# Edits to a minibinder against Mycobacterium bovis thiol peroxidase

The target was thiol peroxidase from Mycobacterium bovis.

Target sequence: MAQITLRGNAINTVGELPAVGSPAPAFTLTGGDLGVISSDQFRGKSVLLNIFPSVDTPVCATSVRTFDERAAASGATVLCVSKDLPFAQKRFCGAEGTENVMPASAFRDSFGEDYGVTIADGPMAGLLARAIVVIGADGNVAYTELVPEIAQEPNYEAALAALGA

Starting binder sequence: GREERQEELFVNALIAQGLSREEAEEALRLVRRRGLLEEYVAAIMRWFPAKGARNSEAYREVLAEIRRFQ

Co-folded model of the target and the binder:
Amino acid sequence: MAQITLRGNAINTVGELPAVGSPAPAFTLTGGDLGVISSDQFRGKSVLLNIFPSVDTPVCATSVRTFDERAAASGATVLCVSKDLPFAQKRFCGAEGTENVMPASAFRDSFGEDYGVTIADGPMAGLLARAIVVIGADGNVAYTELVPEIAQEPNYEAALAALGA
Amino acid sequence: GREERQEELFVNALIAQGLSREEAEEALRLVRRRGLLEEYVAAIMRWFPAKGARNSEAYREVLAEIRRFQ
């Protein structure tokens, strides 16, 4: 359990992010085509998990566009993970014109619990906290950030540095 | 009945997230065809656990509160 804030008000997650240096927990998420996105699909590749409460938050739009540009420039693998249904994620990506990041829905799986990022209390309970996880090509966690205030942006420079390492 | 209520919850949640009614009803038909309506409704209810949704306006109020905290 970790404490974060929502505009200064304390709320808690159900667990903690995986430790840097540990094997990343396996995941199964749902894509915009309703197909399975499995962690096994990225074996041998570095992956950035851009995790946020909902595509309906302005900070997620900025984060998705920022990482979309990096994926376009470098071919990096970025999953944008939220509890939104795949249909809402598809509408969002179409409206934003993002072509290079992968929207991934955690609506029907255990991702939030396995990564310790499900919000446990407050008005956003059940949604995911804002977080970054970079999984190295060896399958181990290379970088984590649990954003301490949900409305703040993640540290883009640190995340991209870890993805490039 | 219960199924009708589940269908309303599904459609209202998607409309609140910006889909048109036609888009939400098409998504409903797809989900029903795959036999997944109950699973998707359960996911929607976890998504909005603090407020429970009665209609699209209730879902929009939750989303509006989330947006105010940026």

All structures and binding effects described here came from computation, and none was measured.

1. L14W/G18Q/L63Y underperformed the starting design in silico. The edits put aromatic rings into the binder's first and fourth helices and gave a loop glycine a side chain. Neither design could be placed reliably on the target, so contacts could not explain the loss. The start remained the incumbent.

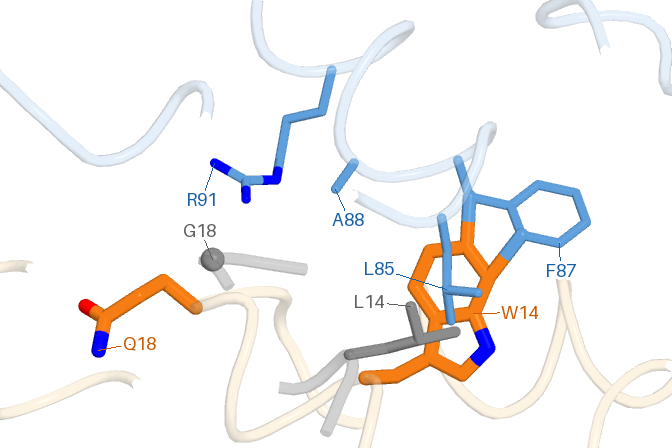
L14W/G18Q with target L85, F87, A88 and R91, showing old side chains in gray, new ones in orange and target residues in blue. Dashes in these pictures mark polar contacts in a single prediction; the description keeps to bonds found in a majority of the models.

2. A43V/F69Y reduced predicted binding. It introduced a branched side chain in helix 3 and a hydroxyl near the end of helix 4. Valine generally suits a helix less well than alanine, but the binder's placement was still uncertain and neither edit could be singled out. Both were dropped.

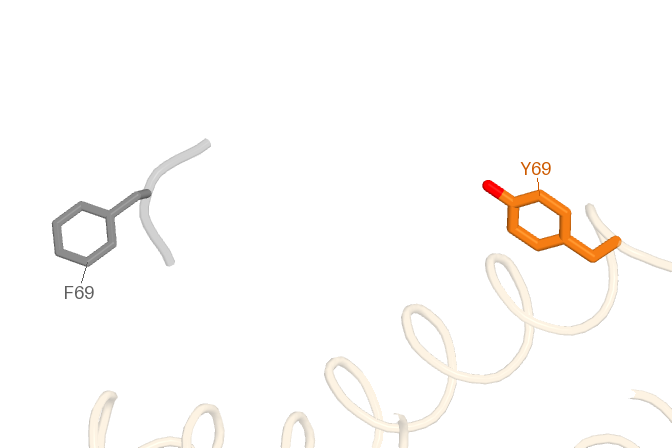
F69Y, with the old binder overlaid on the new pose and no target residue near enough to draw.

3. Q17R/A43F/K51L left predicted binding essentially unchanged. Helix 1 gained a positive charge, helix 3 gained an aromatic ring, and the following loop traded a lysine for a hydrophobic residue. No dependable binding mode emerged, and the starting design stayed in place.

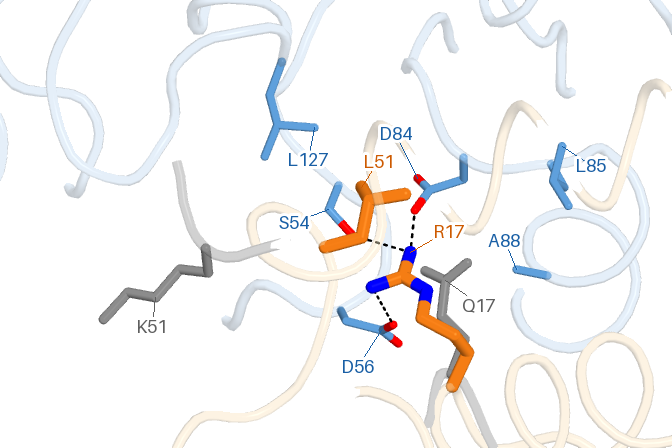
Q17R/K51L with target S54, D56, D84, L85, A88 and L127.

4. W47Q/K51L/G52P outperformed the incumbent in silico by a wide margin and replaced it. The binder now had a well-defined position on the target. In helix 3, Q47 lay against target K83 and hydrogen-bonded to its backbone. In the following loop, L51 met target L127, while P52 rested against target S54, D56 and T57. Leucine plausibly suited its hydrophobic partner better than lysine had, and proline may have stiffened a loop that glycine left mobile. Credit belonged to the set as a whole, and K51L had brought no gain in the different company of step 3.

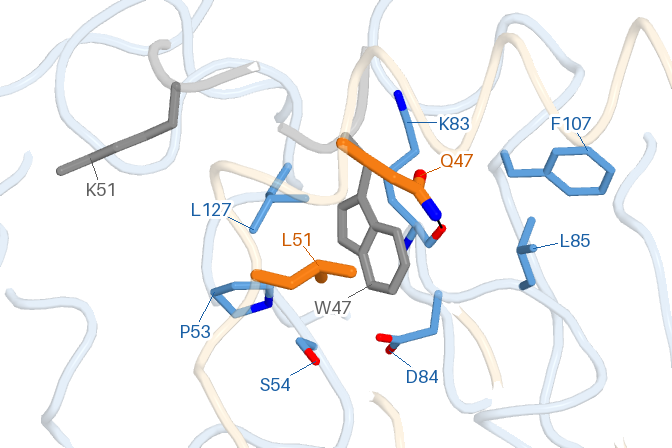
W47Q/K51L with target P53, S54, K83, D84, L85, F107 and L127.

5. With Q17R/A43F, predicted binding was sharply reduced. In the incumbent, Q17 in helix 1 had made a backbone hydrogen bond to target R91, and A43 in helix 3 had sat against target F107. With both enlarged, the binder no longer had a reliable placement. The larger side chains may have been hard to accommodate in this version of the binder, though there were no trustworthy new contacts to confirm it. The step 4 design was kept.

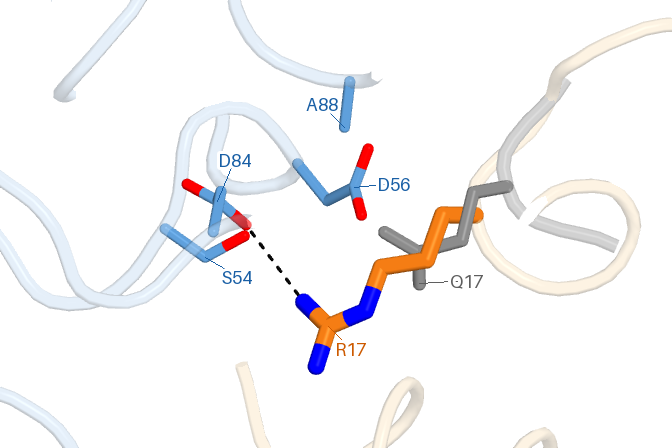
Q17R with target S54, D56, D84 and A88.

6. L19M/R34K/L51K fell far short of the incumbent in silico and was discarded. All three positions had touched the target: loop residue L19 at target F87 and R91, helix 2 residue R34 at target L34 and the backbone of D33, and L51 at target L127. The defined binding mode disappeared. Putting a charge back beside L127 was a plausible cause, but the two milder edits could also have contributed.

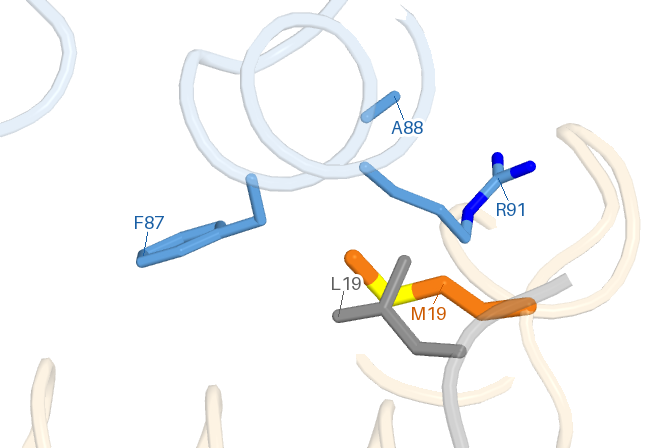
L19M with target F87, A88 and R91.

7. M45K/Q47Y/L51M greatly reduced predicted binding, leaving the incumbent as it was. M45 in helix 3 had made no consistent target contact, whereas Q47 had bonded to the backbone of target K83 and L51 had leaned on target L127. The variant could not be positioned with confidence. A bulky ring at 47 or a more flexible chain at 51 may have disturbed that patch, and lysine at 45 could have affected the binder's own fold.

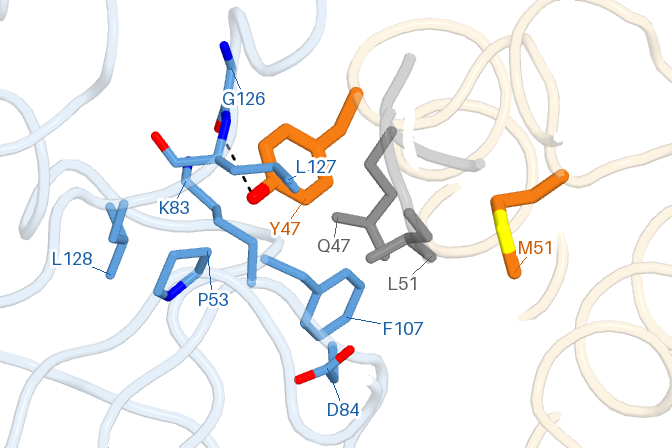
Q47Y/L51M with target P53, K83, D84, F107, G126, L127 and L128.

8. L19M/R34K/Q47W/L51K underperformed heavily in silico. This was the step 6 set plus the original tryptophan at 47, so it also replaced the glutamine that bonded to target K83. Again there was no credible placement, and the edits were dropped. Tryptophan did not rescue the set, but any cost of its own was hidden by the other three edits.

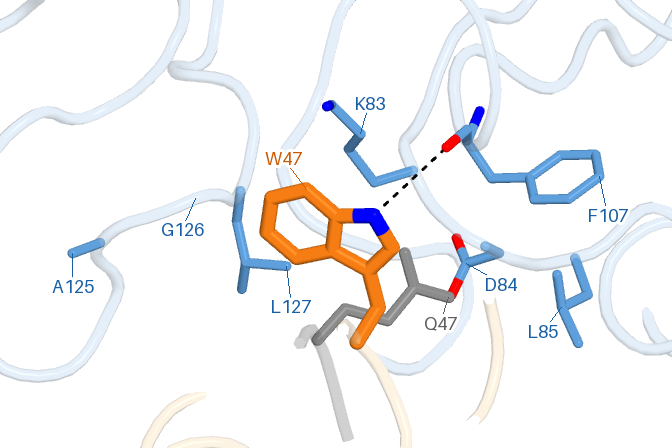
Q47W with target K83, D84, L85, F107, A125, G126 and L127.

9. Under F10K/R34F/Y40V/Q47W, predicted binding dropped steeply, and the incumbent stood. F10 in helix 1 had contacted target F87, and Y40 in helix 3 had spanned target L34, L85, F87 and F107. Lysine and the small valine would be expected to cover this hydrophobic surface poorly. The edits also replaced binder R34 and Q47, both hydrogen-bond partners of the target backbone. With no settled position for the variant, these effects could not be separated.

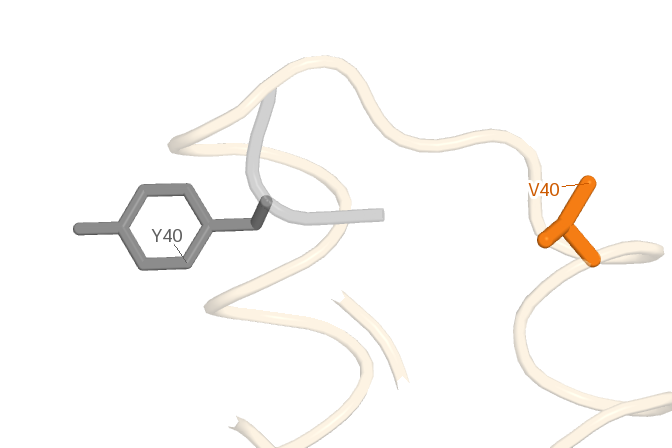
Y40V, with the old binder superimposed on the new pose and no target residue within drawing distance.

10. L19Y/A50I left predicted binding much reduced and was not kept. The binder shifted on the target. Where L19 had touched target F87 and R91, Y19 lay against L85 and A88 and hydrogen-bonded to the L85 backbone. At the end of helix 3, A50 had nestled against target M124 and L127, but I50 only grazed A125 and G126. Binder E23 gained a salt bridge to target R91, and binder V31 reached target L34. However, binder L14, Q17 and E39 lost their respective contacts with target F87, R91 and R108. The larger side chains seemed to push the binder into a poorer arrangement despite the new polar bonds.

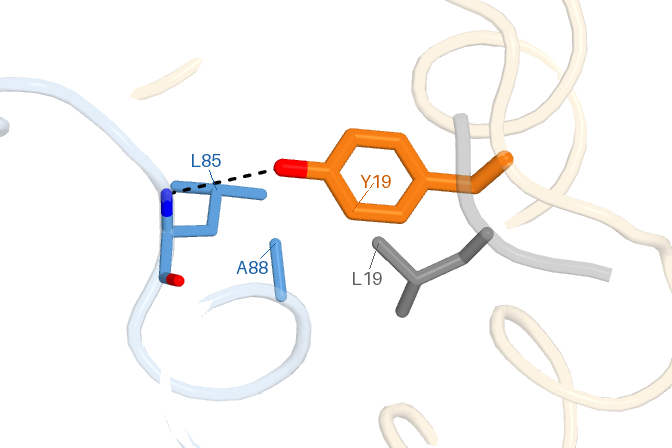
L19Y with target L85 and A88, the old binder overlaid on the new pose.

11. L30M/P52Q underperformed by a large margin in silico and was set aside. In helix 2, L30 had touched target D33 and L34, while M30 touched L34 and F87. Q52 left the target S54, D56 and T57 patch that proline had occupied and met M124 instead. Binder R54 lost its salt bridge to target D56, and binder E39 lost contact with target R108. The losses around position 52 suggested that proline had been holding the loop in place, although that edit was never tested alone.

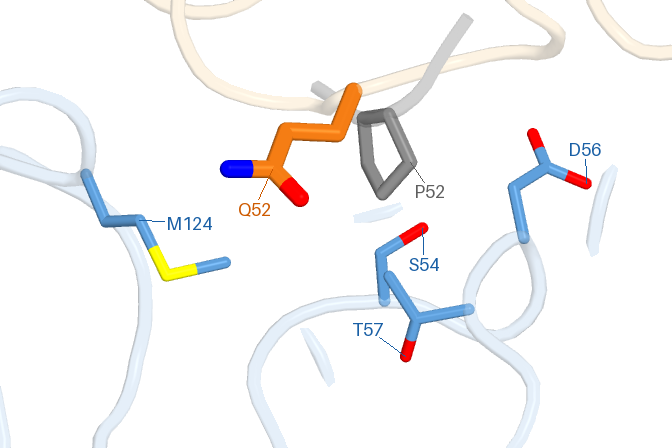
P52Q with target S54, D56, T57 and M124.

12. L30N/R34V slightly improved predicted binding and became the incumbent. Both helix 2 residues had rested on target L34, with binder L30 also touching target D33 and binder R34 bonding to its backbone. Their replacements merely brushed target L34, and binder R54 lost its contact with target R91. The contacts did not explain the small gain, but they suggested that a close grip on this edge of the site was dispensable.

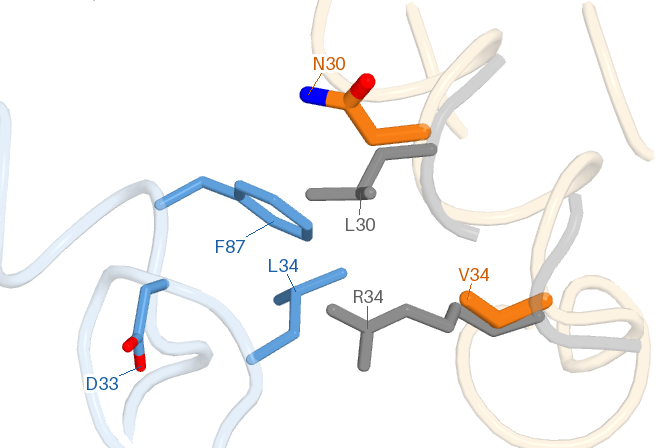
L30N/R34V with target D33, L34 and F87.

13. E8A/Q47W reduced predicted binding relative to the new incumbent and was dropped. Position 8 in helix 1 made no lasting target contact before or after. W47 kept the hydrogen bond to the target K83 backbone and spread across K83, D84, L85 and L127. Binder L14 gained target L85, binder Q17 bonded to target D84, and the backbone bond to target R91 passed from Q17 to G18. Meanwhile, binder L51 lost target L127. Tryptophan may have crowded out that leucine, though an effect of E8A could not be excluded.

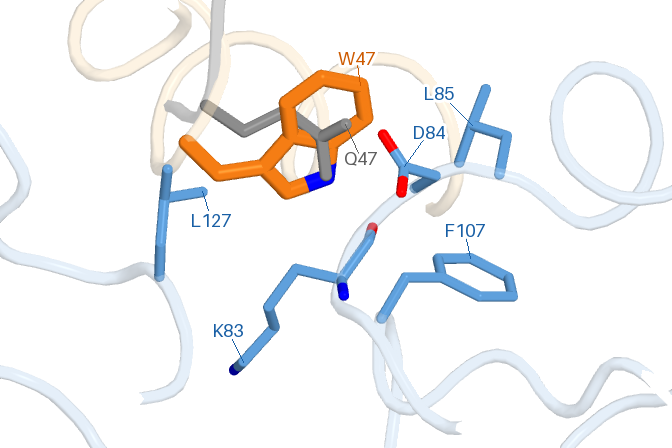
Q47W with target K83, D84, L85, F107 and L127.

14. Q17R/A43F/S56P/F69L greatly improved predicted binding and was carried forward. R17 kept the backbone bond to target R91 and added salt bridges to target D56 and D84, a hydrogen bond to S54 and contact with A88. Pairing with the aspartates probably outweighed the nearby positive charge of R91. F43 extended alanine's contact with target F107 to K83 and L85. Binder Q47 now bonded to the backbone of target A125 and touched G126, and binder R54 regained target R91. Binder positions 56 and 69, in helix 4, made no consistent target contact in either design. Yet Q17R/A43F had been very costly in step 5, so any benefit from the pair apparently depended on the helix 4 edits, on L30N/R34V, or on both.

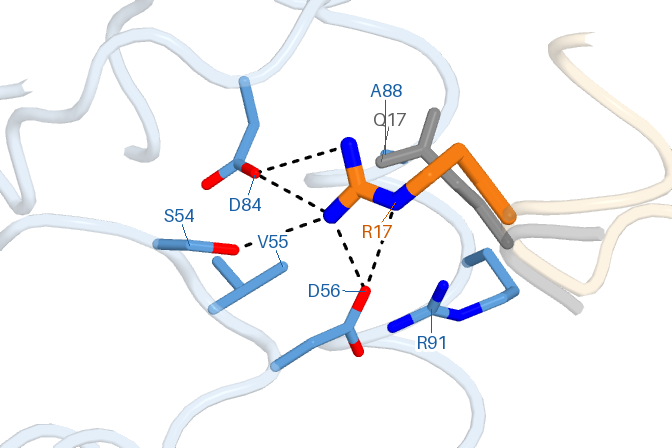
Q17R with target S54, V55, D56, D84, A88 and R91.

The step 14 design was the best overall. It carried Q17R/L30N/R34V/A43F/W47Q/K51L/G52P/S56P/F69L, far outperformed the start in silico, and had a confidently predicted interface.

Final binder sequence: GREERQEELFVNALIARGLSREEAEEALRNVRRVGLLEEYVAFIMRQFPALPARNPEAYREVLAEIRRLQ

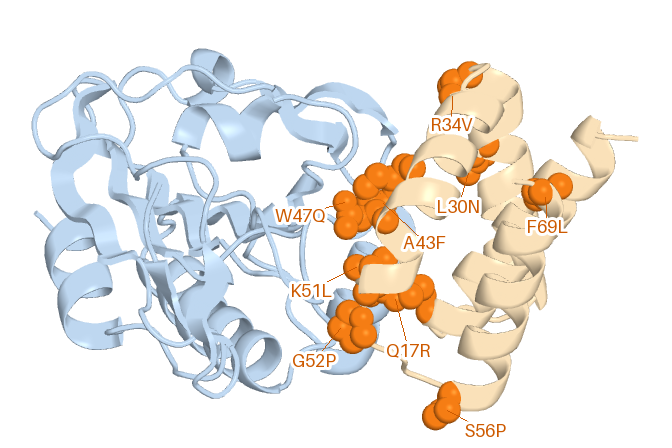
The whole final complex, with the target in pale blue, the binder in pale orange and side chains that differ from the start as orange spheres.

The predictions favored a binder that covered the target's hydrophobic L85, F87 and F107 with aromatic and aliphatic side chains. Binder F10, L14, L19, A27 and V31 gathered around target F87, while binder Y40, F43 and I44 extended the cover across the patch. At target M124 and L127, the preferred designs had a small residue at binder position 50 and leucine at 51, followed by proline at 52 against target S54 and D56. Polar contacts bordered these surfaces: binder R17 with target D56 and D84, binder R54 with target D56, binder E39 with target R108, and binder Q47 with the target backbone. R17 and F43 were favored only alongside the helix 2 and helix 4 edits.

The predictions disfavored sets that put a large aromatic at binder position 47, replaced leucine at 19 or 51, enlarged A50, removed P52, or stripped the rings from F10 and Y40. Because every step combined edits, these preferences applied more firmly to the combinations than to any single residue.